The target is a bacterial HicB family antitoxin from a type II toxin-antitoxin system, possibly just one domain of the protein.

Target sequence: MLEPDRYTYHVKWSEEDEEYVALCAKFPSLSWLDESPEVALHGIRRLVADVVADLEANDEVIPKPIAVR

The site spans an acidic stretch from E16 to E19, a segment from S29 to L33 that runs from loop into strand, and a helical surface carrying L47, V51, D54 and L55, with E60 in a loop beyond it.

The binder is a nanobody, numbered sequentially along its chain. All structures and binding effects here are computed rather than measured, so they may be mistaken. Each variant is compared with the parent, the best design so far. The first parent has no reliably modelled binding position.

Starting nanobody: QVQLVESGGGLVQAGGSLRLSCAASGSTGNFYRMGWYRQAPGKERELVAAITDDGRIKYADSVKGRFTISRDNAKNTVYLQMNSLKPEDTAVYYCNFRQRVWDRLSFTYEKYWGKGTPVTVSS

Predicted starting complex, target first:
Amino acid sequence: MLEPDRYTYHVKWSEEDEEYVALCAKFPSLSWLDESPEVALHGIRRLVADVVADLEANDEVIPKPIAVR
Amino acid sequence: QVQLVESGGGLVQAGGSLRLSCAASGSTGNFYRMGWYRQAPGKERELVAAITDDGRIKYADSVKGRFTISRDNAKNTVYLQMNSLKPEDTAVYYCNFRQRVWDRLSFTYEKYWGKGTPVTVSS
């Protein structure tokens, strides 16, 4: 079972959104915005976990959490 | 399509109070952030107050202790109670709602703005 903590995340300030944006390298279309960088990080980790669970339930390919070139 | 309708603006004497309301129509989801911004002539738009769907609140320093933001999630409505108004609070006030839109494997963010409600505080 894949753990959301094994993916690479980063959090940055968005001037356009005036919020922090948390992103996941292996899920580039997902993001989580919040005024708190800690809440943004928690949000993207939860979102990725939900997406992975959905992919598993539908027998779809799940991106690997370990960085591979 | 989401439309934001503001109300409650007007002319008031310094020291007075106003209550602004902003309701969303056409929405099928939750707004994770509702807020109020204001813009005085010749100045940049500034955040006045914001409230998240989990109840976290932020105020501009200039309004702390005088303004109170609240929201009613069932009505998709945000409120701004403005007390002890000062002439420097004179501006057009805009509500801003932010929504997460999920498309199964991706999220996008939608931002909605009201058309603005003028507030004038006379001395």

What does K111Y, in the nanobody's CDR3, do?

Result: It is expected to make little difference, and the parent stays. Neither design settles on the target, so there are no trustworthy contacts to compare.

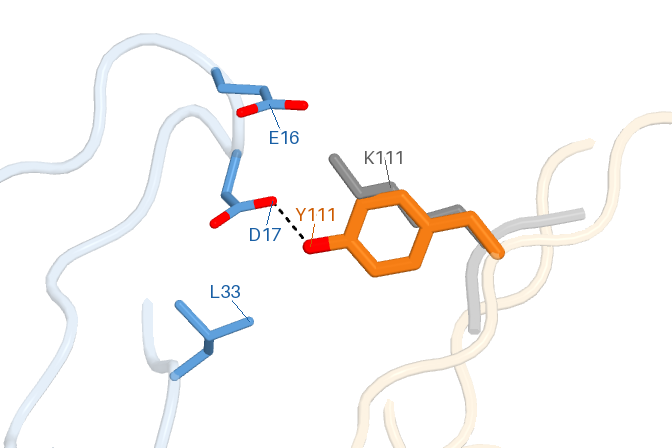
K111Y near target E16, D17 and L33, with the old side chain gray, the new one orange and target residues blue. Here and below, any dashes link polar atoms that lie close in one sampled model; the text goes by what most predictions agree on, which may be fewer bonds.

How about R56K in CDR2?

Result: This swap is expected to help and is carried forward. A credible complex now appears, although the lysine only grazes target D34. So faint a contact does not explain the gain.

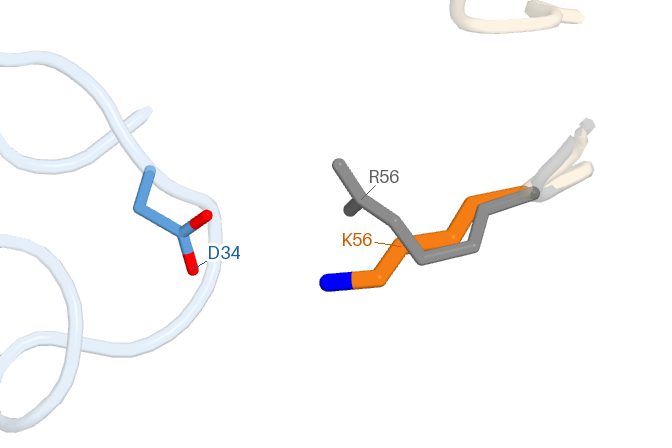
R56K near target D34, with the old binder laid onto the new pose.

What happens with K111R in CDR3?

Result: Arginine is expected to help, and it joins the parent. Like lysine, it rests against target E16 and forms salt bridges with E16 and D17, while binder R33 loses its bridge to target E19. Arginine's broad charged tip may fit the neighboring carboxylates better, though the contacts at this position look unchanged.

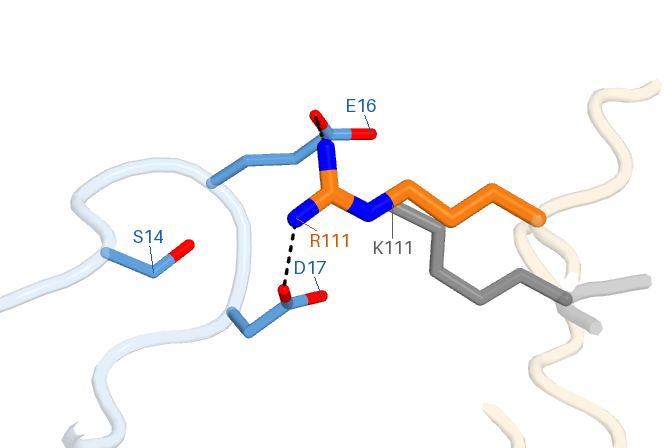
K111R with target S14, E16 and D17.

What comes of F107P, also in CDR3?

Result: Proline is expected to hurt badly and is dropped. The parent's F107 makes backbone-to-backbone hydrogen bonds with target S29 and S31, and its ring lies against target W32 and L47. Proline has neither a backbone NH nor an aromatic ring, which may be why the variant has no dependable pose.

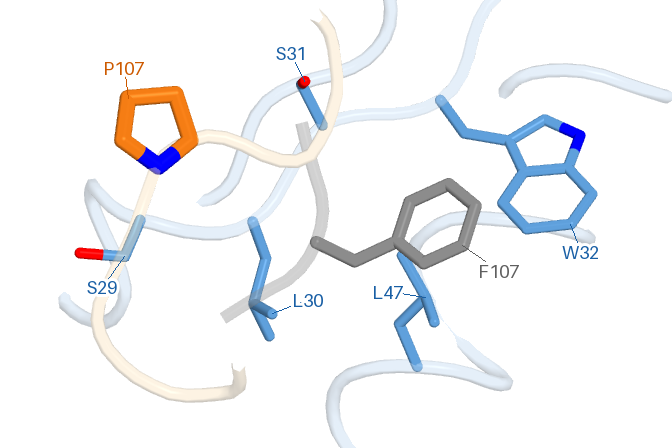
F107P laid onto the earlier design's pose, with target S29 to W32 and L47.

And L105G, in the same loop?

Result: It is expected to hurt a great deal, so leucine stays. L105 nestles against target L55, whereas the glycine variant cannot be placed with confidence. The swap probably both removes a hydrophobic anchor and loosens the loop.

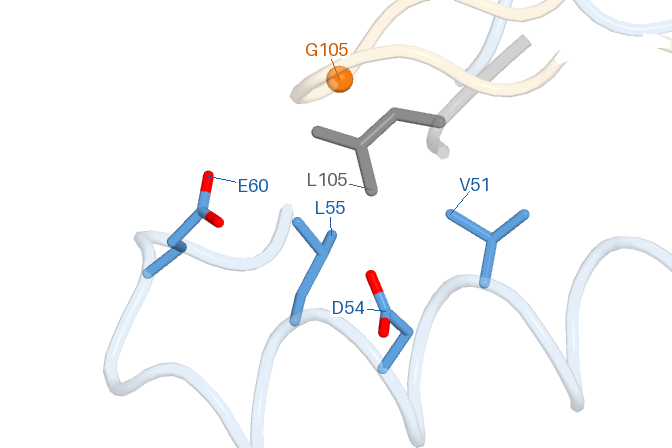
L105G with target V51, D54, L55 and E60.

How does F107W fare in CDR3?

Result: Tryptophan is expected to hurt and is not kept. It retains the backbone pairing and the contact with target W32 and L47, and adds a backbone hydrogen bond to target S31. Binder R98 also gains a salt bridge to target E19. These contacts do not account for the decline, though the larger ring may fit less comfortably.

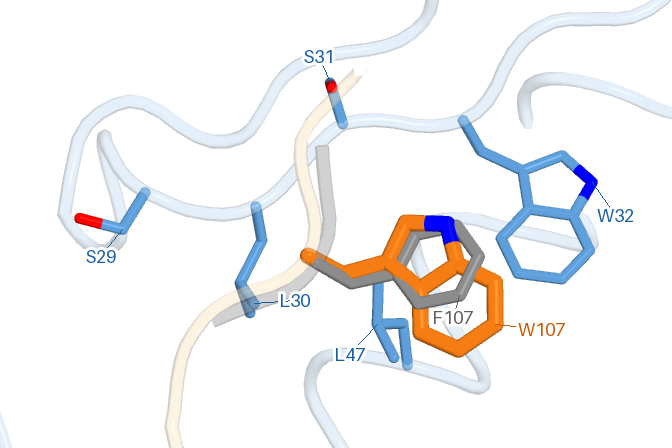
F107W with target S29 to W32 and L47.

What about R33Y in CDR1?

Result: This variant is expected to hurt severely and is set aside. R33 only brushes target D17 and E19, yet with tyrosine the complex becomes uncertain. A positive charge near the acidic stretch may matter even without close contact.

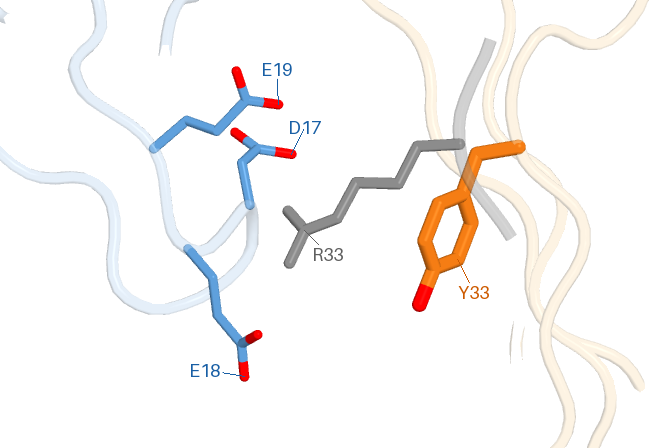
R33Y with target D17, E18 and E19.

What does the CDR3 pair S106Y/Y109E do?

Result: Together they are expected to hurt substantially, and neither is kept. In the parent, S106 sits against target S29, while Y109 covers target W32 and L33 and hydrogen bonds to the L33 backbone. The variant has no reliable pose. Added bulk at 106 or an acid replacing the ring at 109 could be responsible.

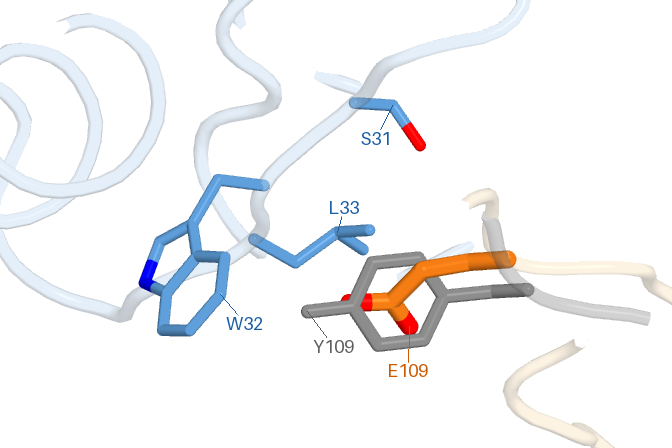
Y109E with target S31, W32 and L33.

What happens with Y109L alone?

Result: Leucine is expected to hurt sharply, leaving the parent unchanged. Tyrosine's hold on target W32 and L33 gives way to an uncertain complex. Hydrophobicity seems insufficient here, perhaps because leucine offers neither a flat ring nor a hydroxyl.

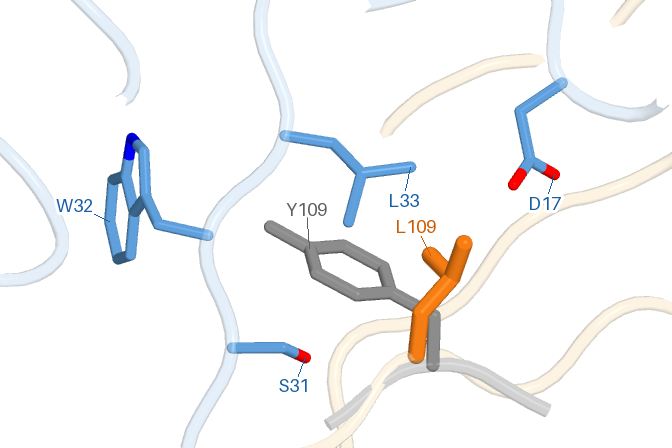
Y109L with target D17, S31, W32 and L33.

How about T52S in CDR2?

Result: The expected effect is about neutral, and threonine stays. Neither residue touches the target consistently. Elsewhere, binder F107 gains a backbone hydrogen bond to target S31, and binder R98 loses its salt bridge to target D17.

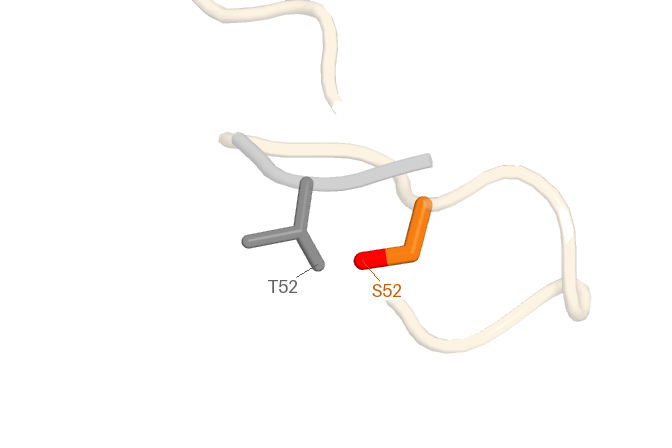
T52S, with no target residue close enough to be drawn.

What comes of Y109R in CDR3?

Result: It is expected to hurt heavily and is discarded. Arginine is long and can donate hydrogen bonds, but the variant finds no convincing pose. Taken with leucine, this suggests that target W32 and L33 favor tyrosine's combination of ring and polar tip.

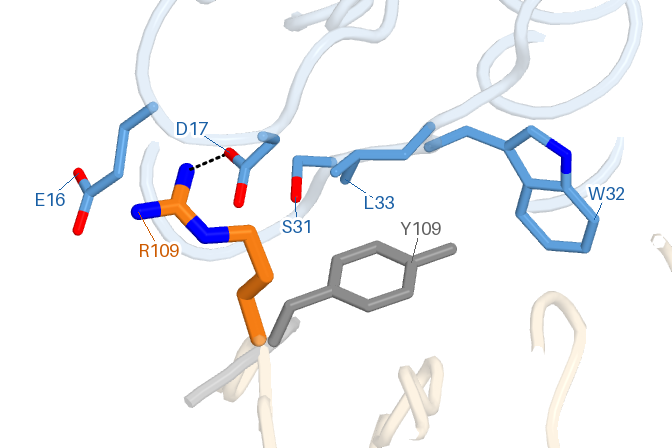
Y109R with target E16, D17, S31, W32 and L33.

How does F31I/T108D, spanning CDR1 and CDR3, fare?

Result: The pair is expected to help, and both swaps enter the parent. Binder position 31 has no lasting target contact before or after. T108 only skims target S29 and S31, whereas D108 hydrogen bonds to S31, a natural pairing for aspartate and serine. Binder R98 gains a salt bridge to target E19, and binder L105 reaches target D54. Since the swaps arrive together, neither can take the credit.

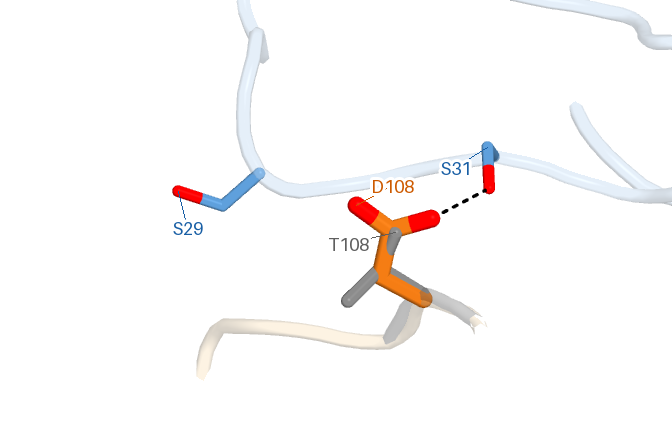
T108D with target S29 and S31.

What does Y32D do in CDR1?

Result: It is expected to help greatly and is carried forward. The tyrosine just touches target L33, and the aspartate makes no consistent contact, but the surrounding interface shifts. Binder R33 and framework Y37 gain hydrogen bonds to the backbones of target D17 and E16, respectively, and the nanobody's framework L47 settles against target E18. Binder R98 gives up its packing and backbone hydrogen bond with target D17, and binder L105 leaves target D54. The benefit looks indirect: removing the ring may let the nanobody sit better along the acidic stretch.

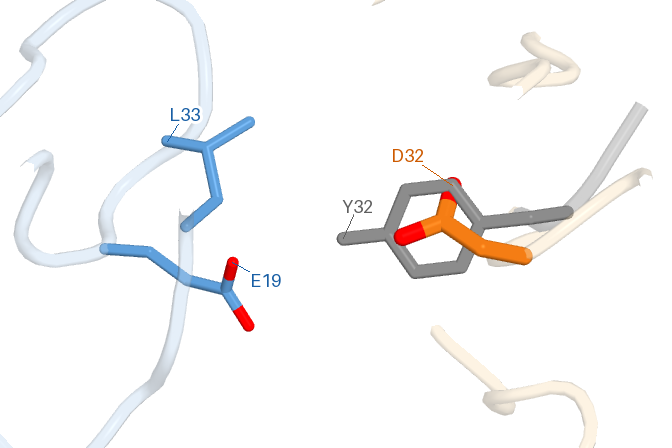
Y32D with target E19 and L33.

And F107L in CDR3?

Result: Leucine is expected to hurt, so phenylalanine remains. The backbone pairing and contact with target W32 and L47 survive, with an added backbone hydrogen bond to target S31. Binder R100 and S106 meet target W32 and S29, respectively, but binder D108 loses its bond to target S31. Leucine may fill this hydrophobic spot less well than a phenyl ring.

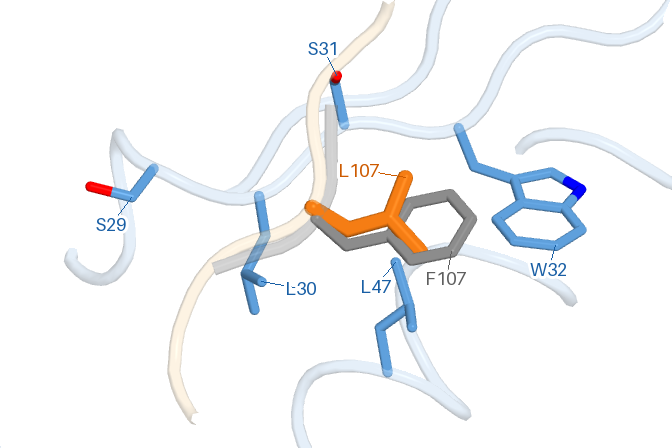
F107L with target S29 to W32 and L47.

What about F107E at the same position?

Result: Glutamate is expected to hurt far more and is dropped. It keeps the backbone pairing and touches target L47, but loses target W32. Binder R100 moves against W32, and binder R100 and S106 hydrogen bond to the backbones of target S31 and S29, respectively. That apparently cannot make up for a charge on a hydrophobic surface.

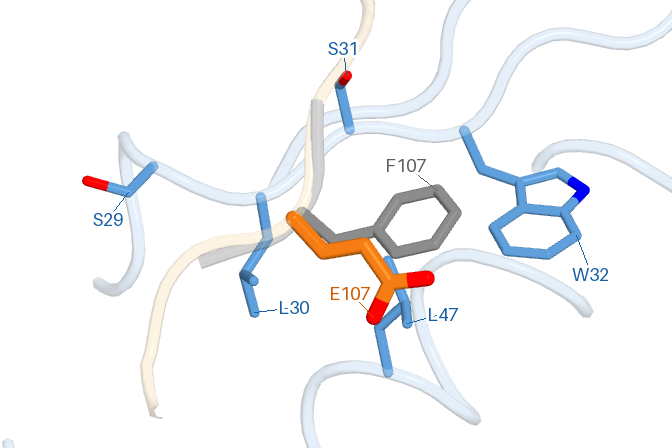
F107E with target S29 to W32 and L47.

How does R33Y/R104H, in CDR1 and CDR3, fare?

Result: This combination is expected to hurt badly, and the parent stands. R33 hydrogen bonds to the backbone of target D17, while R104 lies against target D54 and forms salt bridges with D54 and E60. The variant has no trustworthy pose. Mostly neutral histidine would be a poor substitute in those bridges, but R33Y alone was damaging in an earlier parent, so the share due to R104H is unknown.

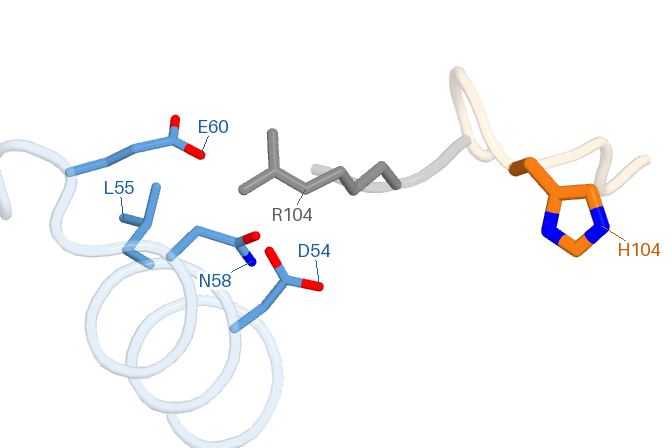
R104H laid onto the earlier design's pose, with target D54, L55, N58 and E60.

What happens with L105Y in CDR3?

Result: Tyrosine is expected to hurt and is not kept. It still meets target L55, reaches V51 and hydrogen bonds to E60, while binder S106 comes against target S29. However, leucine's backbone hydrogen bond to S29 disappears, suggesting that the bigger side chain pulls the loop out of place.

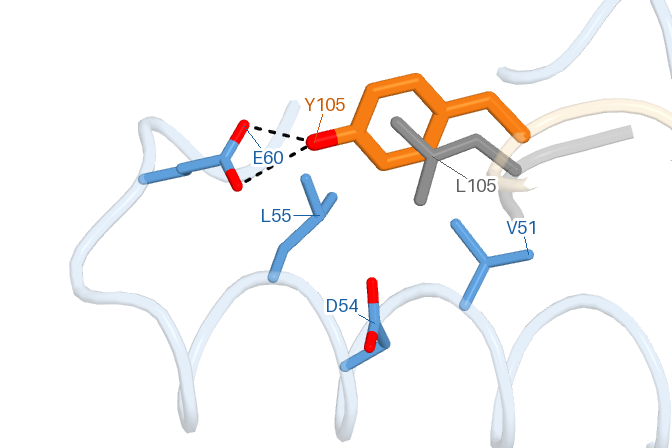
L105Y with target V51, D54, L55 and E60.

The best design overall carries F31I/Y32D/R56K/T108D/K111R. It has a confidently modelled interface and is predicted to bind far better than the start.

Final nanobody: QVQLVESGGGLVQAGGSLRLSCAASGSTGNIDRMGWYRQAPGKERELVAAITDDGKIKYADSVKGRFTISRDNAKNTVYLQMNSLKPEDTAVYYCNFRQRVWDRLSFDYERYWGKGTPVTVSS

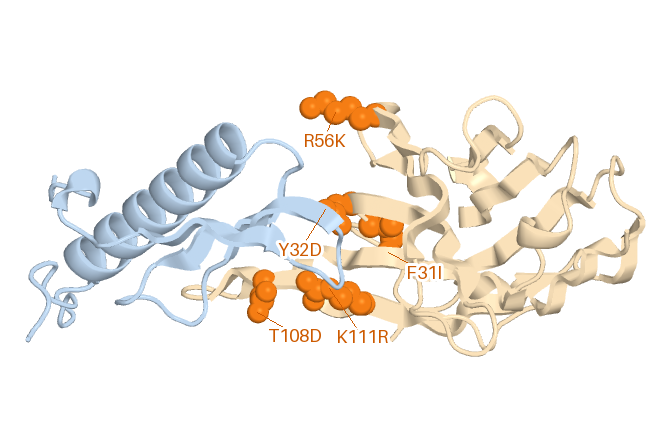
The final complex, with the target pale blue, the binder pale orange and side chains that differ from the start as orange spheres.

The predictions favor a CDR3 that pairs its backbone with target S29 and S31 and covers the nearby hydrophobic surface with well-sized side chains. That means leucine at binder 105 against target L55, phenylalanine at 107 against target W32 and L47, and tyrosine at 109 over target W32 and L33. Binder D108 adds a hydrogen bond to target S31, though its separate value is untested.

Around this core, they favor positive charge facing the target's acids: binder R33, R98 and R111 at the E16 to E19 stretch, and R104 at D54 and E60. Binder Y37, L47 and K58 also line that stretch, although the roles of these residues and of R98 and R104 rest on modelled contacts alone. At the edge of the interface, aspartate is preferred to tyrosine at binder 32, and lysine to arginine at 56.

The changes predicted to be most costly are glycine at binder 105, proline or glutamate at 107, and giving up Y109 or R33. Larger rings at 105 and 107, or leucine at 107, are also disfavored, even though they add contacts.